Mutating an antibody against a Staphylococcus bacteriophage protein

The surface that the antibody covered on its target, a protein from a Staphylococcus bacteriophage, was mostly helical. It combined a hydrophobic patch with a basic stretch and a run of acidic side chains.

The target sequence was: MQTLERHDIKKLEGYIKNIKHYRKELRFRGYELLENHDPENIGSSKSNIPGNPIERETLKKFSDKKYNALDNIVSSVDKLLDNVSDETFEIMKLKYWNEDGEEYTWDDIADEFFISRRTLGRRRDKWLMMLADYMAYY

The starting antibody Fv was: VH: QVQLVQSGAEVKKPGSSVKVSCKASGYILKINASHWVRQAPGQGLEWIGVIIIFFDDPAYNQKFKGRATITADKSTSTAYMELSSLRSEDTAVYYCAREVEVSDGGGSRTLVWGQGTLVTVSS VL: QIQLTQSPSSLSASVGDRVTITCSASSSVSDIYWYQQKPGKAPKAWIYKTSNLASGVPSRFSGSGSGTDYTLTISSLQPEDFATYYCQQNDHGLLTFGGGTKVEIK

Computed backbone of the complex, before any changes:
């Protein structure tokens, strides 16, 4: 079993914390790839060869490294959120997406949920390992 | 058993706006998409947009960008769609549709639909 | 944006007929969803993830396909199957519907 190091934990938590940003980036990148192949965009200097623009747009989108990286992040975080318990989801809301603007510490969350800091750490490691597996992070 | 109840039919003049509501009841997925779809008389289904309610994260069909605004109220599990600068061709039944988990479907999702809201735009 | 083309746009059939409806995508999709709609009613989920029947859908319905080409088949048409059928794709929350196929009484 792989053990997550400190930098892996920080990076994986960053994907969860910033999921709204990554989803917007994914959608924007998708539009960029399609817009650049519009054969009726006569003012564009990026026009590709006409003939089969739909097939070319499909191939470019699926081969695009930035799009594929964003897709992997968004799809994997969405899958994680669907597969965690209701209690784990409530913990994640307080830690990653607290609407009150105040960031809860892990100690605050442990107190709120009446669990030890060690148990909370093991739960966090578990959901980060799930995300790493979904992403093929290793 | 998720059920969606939409606001009542509306008659509007060209150039005005309409706001349709859709309230969900029953078990709701932690992360669910709430869609808006319209159907003009005798026509097919046309997707307007979606919101991921928890994240307040709307996205739109490019055709409706600038005219459609999709919002939600998490505390009441209610989604809203507002369409501005109405024209006669906007006359349609407006449906909300929300993602739900399929029972015994291994986490698969499908759409449950509201009853529809007829919006008539006439002078 | 991915376009879905359904064929035929309408058909007339008799009770007991085998009916096949096609849905072609402008680019490869992961799965197709199918909805049944009767006049004056909201659409109902019919087939999800290409081949899985929604709850309460009779076994005479089946779905298949991959890539860009998908089908819905009714092995022996019944009176309650006269409706319009729509295919749909989902691209990270962005939906597209086919134009619909109306199945009518011959």
């Amino acid at each position: 079993m792989q053990t997550l190091e400190r930098h892996d934990i920080k990076k994986l938590e960053g994907y969860i914390k910033n999921i709204k940003h990554y989803r917007k980036e994914l959608r924007f990148r998708g539009y960029e790839l399609l817009e650049n192949h519009d054969p009726e965009n006569i003012g564009s200097s990026k026009s590709n060869i006409p003939g089969n623009p739909i097939e070319r747009e499909t191939l470019k989108k699926f081969s695009d490294k930035k799009y594929n990286a964003l897709d992997n992040i968004v799809s994997s975080v969405d899958k994680l959120l669907d597969n965690v318990s209701d209690e784990t989801f409530e913990i994640m809301k307080l830690k990653y997406w607290n609407e009150d603007g105040e960031e809860y510490t892990w100690d605050d969350i442990a107190d709120e949920f009446f669990i030890s800091r060690r148990t909370l750490g093991r739960r966090r490691d578990k959901w980060l390992m799930m995300l790493a597996d979904y992403m093929a992070y290793y | 058993q998720v059920q969606l109840v939409q606001s009542g039919a509306e008659v509007k003049k060209p150039g005005s706006s309409v706001k349709v509501s859709c309230k969900a009841s029953g078990y709701i997925l932690k992360i669910n998409a709430s869609h808006w779809v319209r159907q003009a008389p005798g026509q097919g289904l046309e997707w307007i947009g979606v919101i991921i309610i928890f994240f307040d994260d709307p996205a739109y069909n490019q055709k409706f960008k600038g005219r459609a605004t999709i919002t939600a109220d998490k505390s009441t599990s209610t989604a809203y769609m507002e369409l501005s600068s109405l024209r006669s061709e906007d006359t349609a039944v407006y449906y909300c549709a929300r993602e739900v988990e399929v029972s015994d479907g291994g986490g698969s999702r499908t759409l449950v639909w509201g009853q529809g809201t007829l919006v008539t735009v006439s002078s | 944006q991915i376009q879905l083309t359904q064929s035929p746009s309408s058909l007339s059939a008799s009770v007991g007929d085998r009916v096949t409806i096609t849905c072609s995508a402008s680019s490869s999709v992961s799965d197709i969803y199918w909805y049944q709609q009767k006049p004056g009613k909201a659409p109902k989920a019919w087939i999800y993830k290409t081949s899985n029947l929604a709850s309460g859908v009779p076994s005479r319905f089946s779905g298949s396909g991959s890539g860009t080409d998908y089908t819905l088949t009714i092995s022996s048409l019944q009176p309650e199957d006269f409706a319009t059928y729509y295919c749909q794709q989902n691209d990270h929350g962005l939906l597209t519907f086919g134009g619909g196929t109306k199945v009518e009484i011959k």

All structures and outcomes here were computed from predicted binding interfaces, and none was measured. Numbering ran sequentially along each chain and followed no antibody scheme. Each candidate was made from the template, meaning the best design so far.

The first candidate carried heavy-chain I31R, P58T and G106P. I31 had rested against target L81 and F89, P58 had grazed target R27, and G106 had made no lasting contact. When these mutations were introduced, predicted binding improved, and the candidate became the template. R31 formed a salt bridge with target D78, despite lying near the like-charged target R23, and P106 settled against target N83. Either contact may have helped.

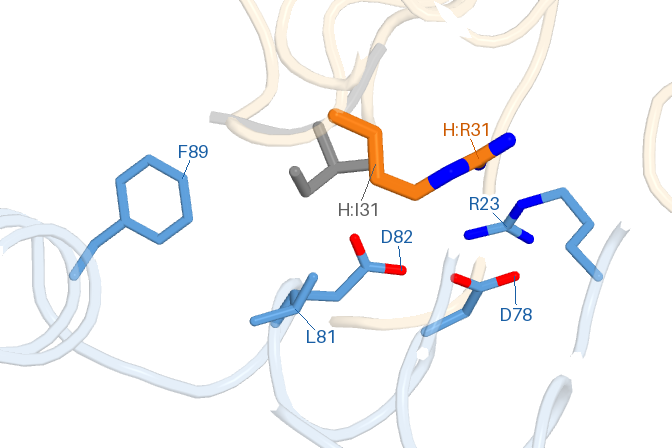
Heavy-chain I31R, with the old side chain gray, the new one orange, and target R23, D78, L81, D82 and F89 blue. These views use one predicted model apiece and draw its polar contacts as dashes; the discussion ignores those that don't recur across predictions.

Next came heavy-chain F54L and E101R with light-chain L95V. F54 had lain against target F89, K93 and W97, E101 had brushed target D82, and L95 had no regular partner. This binder underperformed the template in the predictions. L54 lost W97, while R101 hydrogen-bonded to the backbone of D82. Light-chain H92 also switched its hydrogen bond from target D71 to Y67, and no single mutation could be blamed.

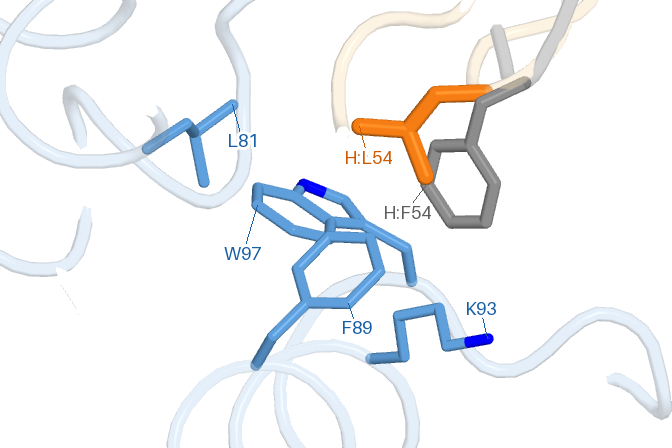
Heavy-chain F54L beside target L81, F89, K93 and W97.

Heavy-chain F54Y added a hydroxyl to that same ring, while heavy-chain Y27F removed one from a residue that skimmed target D86. The pair weakened modelled binding. Y54 kept the old partners and F27 lost only a marginal contact, so the contacts left the decline largely unexplained.

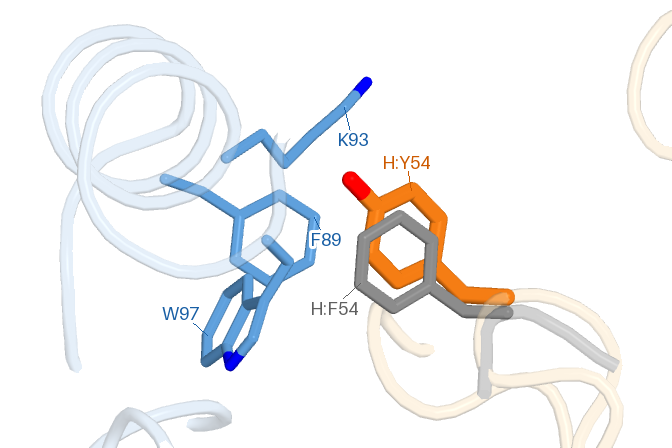
Heavy-chain F54Y with target F89, K93 and W97.

Heavy-chain R31E and G107E were combined with light-chain L94R. R31 had paired with target D78, while G107 and L94 had lightly touched target D82 and R27, respectively. This candidate's affinity was estimated to be far lower than the template's, and it could not be placed reliably on the target. Each mutation put a charge near a like charge in the earlier pose, making repulsion a plausible cause.

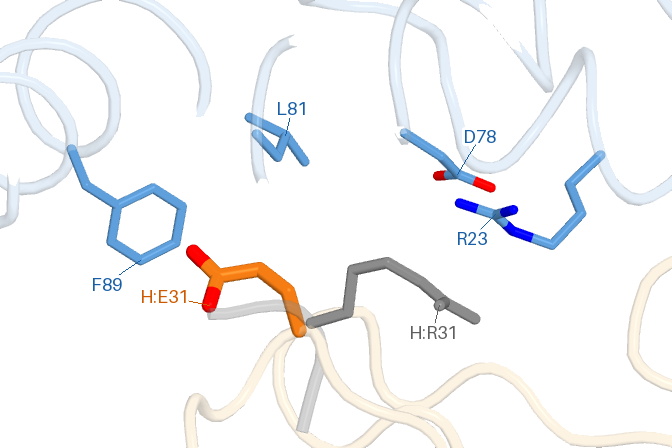
Heavy-chain R31E laid onto the earlier pose, with target R23, D78, L81 and F89.

Another candidate revisited those lightly touching positions with heavy-chain G107D and light-chain L94F, and added heavy-chain P106A, replacing the proline against target N83. Computed affinity fell relative to the template. F94 leaned on target R27, but A106 lost N83 and D107 only grazed it. Giving up the proline's contact and stiffness may have outweighed the new packing.

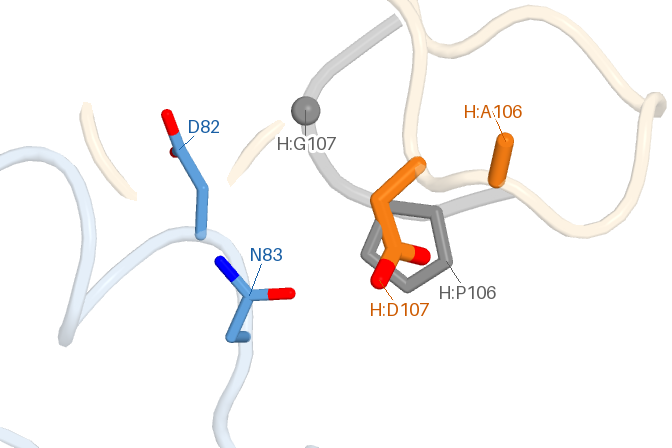
Heavy-chain G107D and P106A near target D82 and N83, with the old binder laid onto the new pose.

Heavy-chain R31N and P106L replaced the partners of target D78 and N83, and light-chain H92P replaced a histidine that touched target L26 and hydrogen-bonded to D71. Introducing them was predicted to lower binding. N31 reached D78 with a hydrogen bond in place of a salt bridge, L106 lost N83, and P92 kept only L26. Heavy-chain F55 also lost its backbone hydrogen bond to target K20. These losses probably added up.

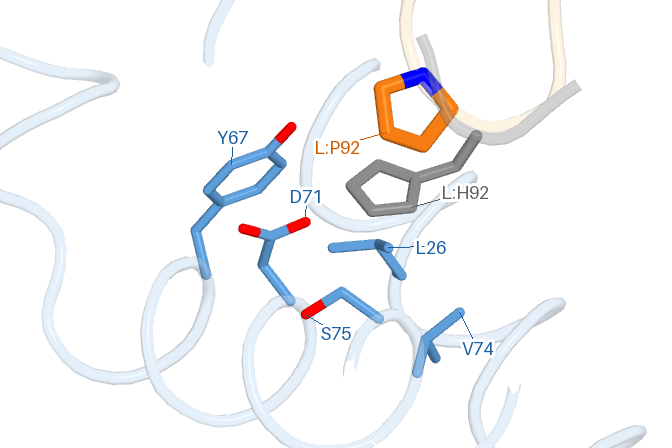
Light-chain H92P with target L26, Y67, D71, V74 and S75.

Heavy-chain Y27N, K30I and F55Y followed. Y27 had skimmed target D86. K30 had formed a salt bridge with that aspartate, hydrogen-bonded to the backbone of target V84 and touched F89. F55 had nestled against target I19, L81 and W97. With these mutations in the template, predicted binding declined. The pose shifted, N27 and I30 made no lasting contact, and Y55 left L81 and W97 while hydrogen-bonding to target D78. Losing either the lysine's bonds or the hydrophobic packing could have been responsible.

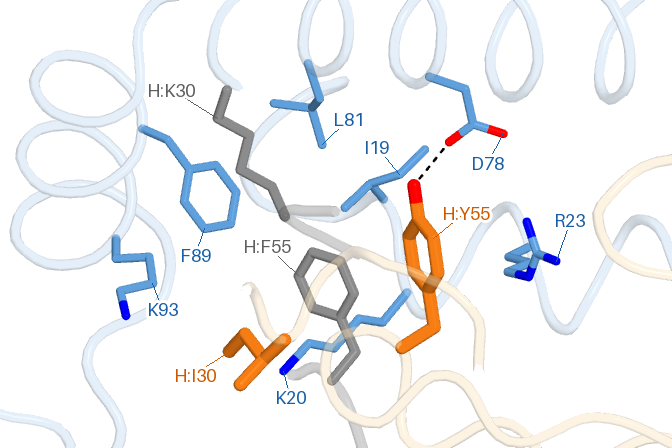
Heavy-chain F55Y and K30I among target I19, K20, R23, D78, L81, F89 and K93.

Heavy-chain K30F then changed only the lysine that held target V84 and D86. The binder bearing it was predicted to underperform the template. F30 lay against target F89 and K93, the pose shifted, and heavy-chain R31 took over the bonds to V84 and D86. An aromatic ring apparently could not substitute for the lysine's charged tip.

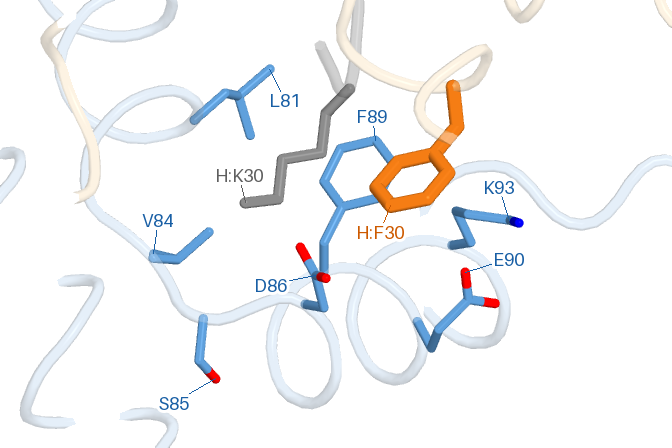
Heavy-chain K30F with target L81, V84, S85, D86, F89, E90 and K93.

Light-chain S27E replaced a serine in glancing contact with target L34. The mutation weakened predicted binding. Yet E27 gained a salt bridge with target K61, and heavy-chain Y27 gained a hydrogen bond to target D86. The contacts did not explain this result, although exposed salt bridges often fail to repay the cost of shedding water.

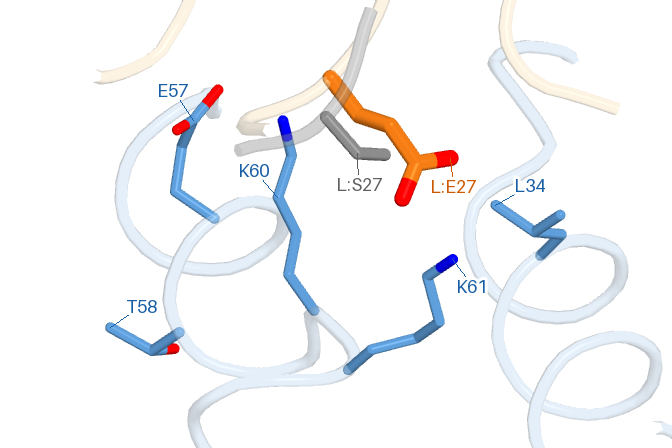
Light-chain S27E near target L34, E57, T58, K60 and K61.

Light-chain S28N and H92K altered a serine lying against target T58 and F62 and the histidine that met target L26 and D71. Affinity was estimated to be far below the template's. No trustworthy pose emerged, so the cause remained uncertain, though the longer side chains may have fitted poorly.

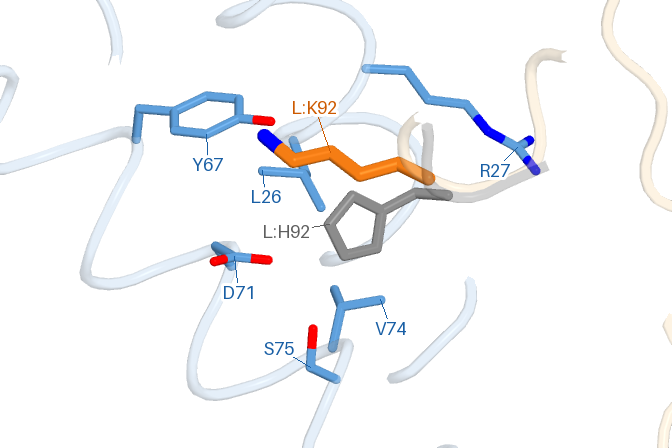
Light-chain H92K laid onto the earlier pose, with target L26, R27, Y67, D71, V74 and S75.

Heavy-chain A33I enlarged a residue with no consistent target contact. For this candidate, predicted affinity rose, and it became the template. I33 did not engage the target either, but nearby heavy-chain R31 now rested against target L81. The bulkier side chain may have acted indirectly, by supporting its loop.

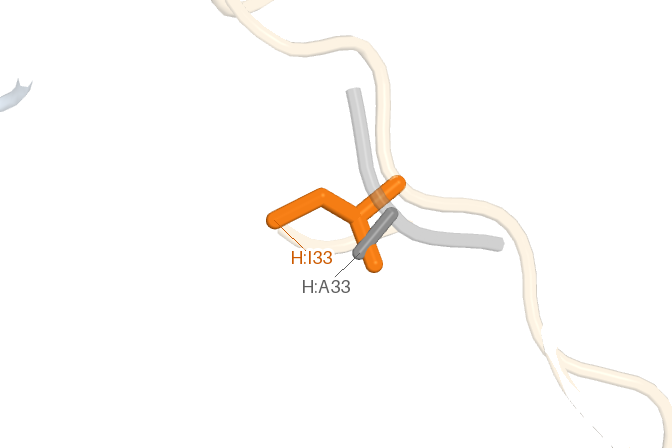
Heavy-chain A33I, with no target residue close enough to draw.

Light-chain A54V also enlarged an alanine away from the target. Introducing it left modelled binding about the same, and the template was retained. The valine likewise found no target partner, which probably explained its lack of effect.

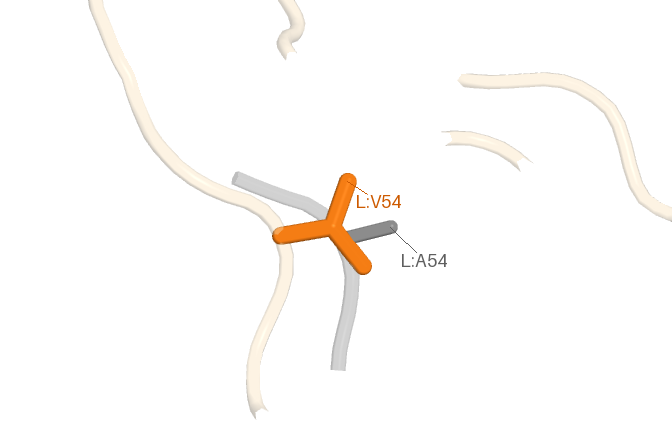
Light-chain A54V, with no target residue near enough to show.

Heavy-chain F55Y was then tried alone, on the ring that sat against target I19, L81 and W97. When it entered the template, computed binding declined. Y55 hydrogen-bonded to target D78 and touched K20 and R23, but lost W97, while heavy-chain I52 lost target R23. Both losses had also accompanied the earlier Y55, suggesting that the hydroxyl drew the ring out of its hydrophobic seat.

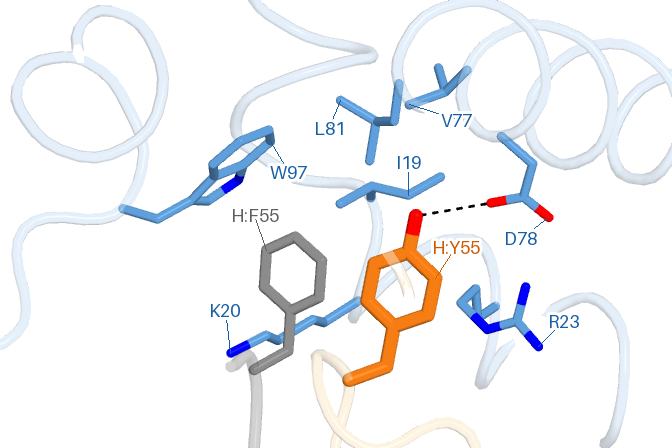
Heavy-chain F55Y with target I19, K20, R23, V77, D78, L81 and W97.

Heavy-chain D57Y came with light-chain S27T and G93S. D57 had touched target K20 and formed salt bridges with R23 and R27. In this template S27 lay against target T58, and G93 grazed target R27. The binder fell far short of the template in the predictions. It adopted a different pose, in which none of the new residues held a contact. Losing the aspartate's charge pairing seemed the likeliest cause, though that mutation was never isolated.

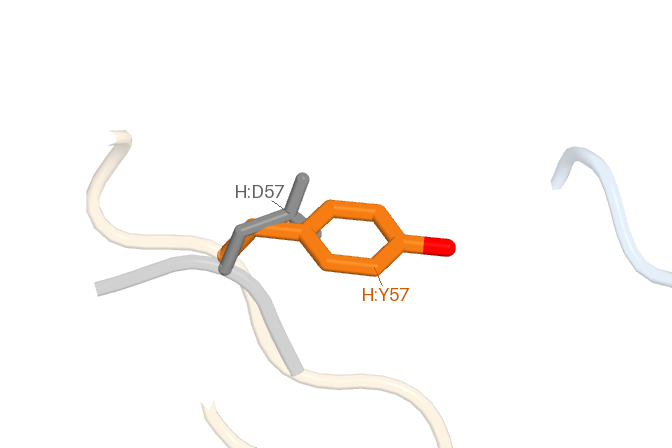
Heavy-chain D57Y, with the old binder laid onto the new pose and no target residue close enough to draw.

Heavy-chain F54L returned, now with heavy-chain G107S. F54 still lay against target F89, K93 and W97, while G107 had no regular partner. The pair improved predicted binding and was carried forward. L54 kept F89 and K93, and S107 brushed target K79 and N83. These contacts did not clearly explain the gain, but they suggested that position 54 could do without W97, and that the earlier decline with leucine had depended on its companions or the older template.

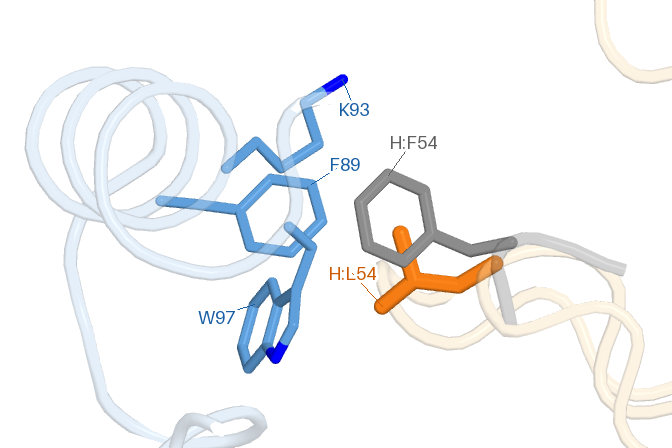
Heavy-chain F54L with target F89, K93 and W97.

Heavy-chain L29P, R31K and V102A came next. Only R31 had engaged the target, by now touching L81 and forming salt bridges with D78 and D82. Affinity was estimated to be close to that of the template, which stayed unchanged. K31 kept D78 and L81 but not D82, so a long, positive side chain appeared to supply most of what mattered.

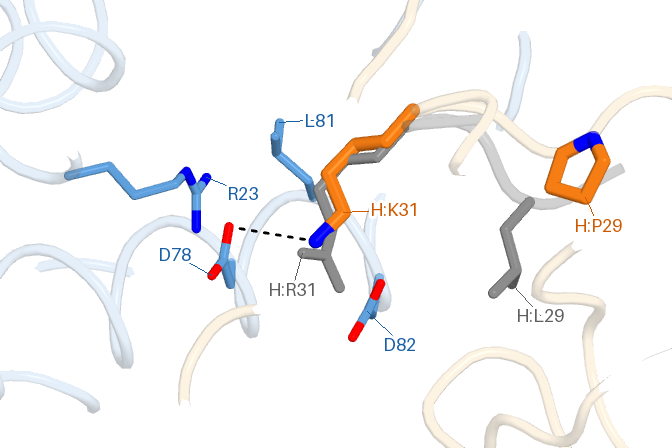
Heavy-chain R31K and L29P with target R23, D78, L81 and D82.

The best design overall carried heavy-chain I31R, A33I, F54L, P58T, G106P and G107S. Its predicted binding was far better than that of the start, with moderate confidence in the modelled interface.

Its sequence was: VH: QVQLVQSGAEVKKPGSSVKVSCKASGYILKRNISHWVRQAPGQGLEWIGVIIILFDDTAYNQKFKGRATITADKSTSTAYMELSSLRSEDTAVYYCAREVEVSDGPSSRTLVWGQGTLVTVSS VL: QIQLTQSPSSLSASVGDRVTITCSASSSVSDIYWYQQKPGKAPKAWIYKTSNLASGVPSRFSGSGSGTDYTLTISSLQPEDFATYYCQQNDHGLLTFGGGTKVEIK

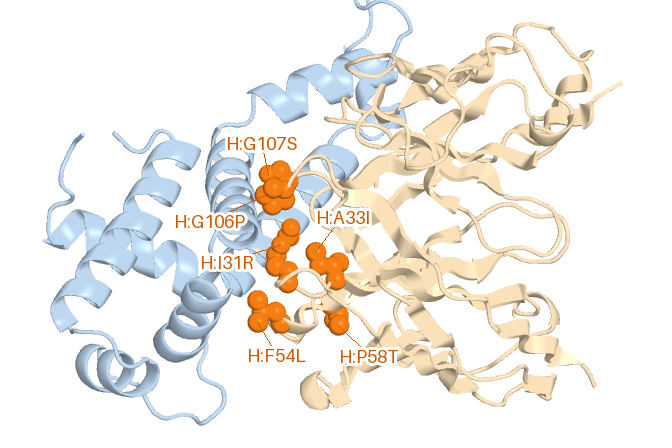
The final complex, with the target pale blue, the binder pale orange and side chains that differ from the start as orange spheres.

Overall, the predictions favored matched charges around a hydrophobic center. On the heavy chain, that meant lysine at 30 for target D86, arginine or lysine at 31 for target D78, and aspartate at 57 for target R23 and R27. Between them, they favored leucine or phenylalanine at 54 and phenylalanine at 55. Heavy-chain I33 was the only mutation predicted to help on its own, while T58, P106 and S107 arrived with other changes. On the light chain, the predictions favored keeping the small S28 against target F62, and H92 against target L26 and D71. Salt bridges from heavy-chain K74 and R109 and light-chain D91 persisted but went untested. The predictions disfavored removing or reversing the charges at heavy-chain 30, 31 and 57, putting tyrosine on the hydrophobic patch, and placing glutamate at light-chain 27.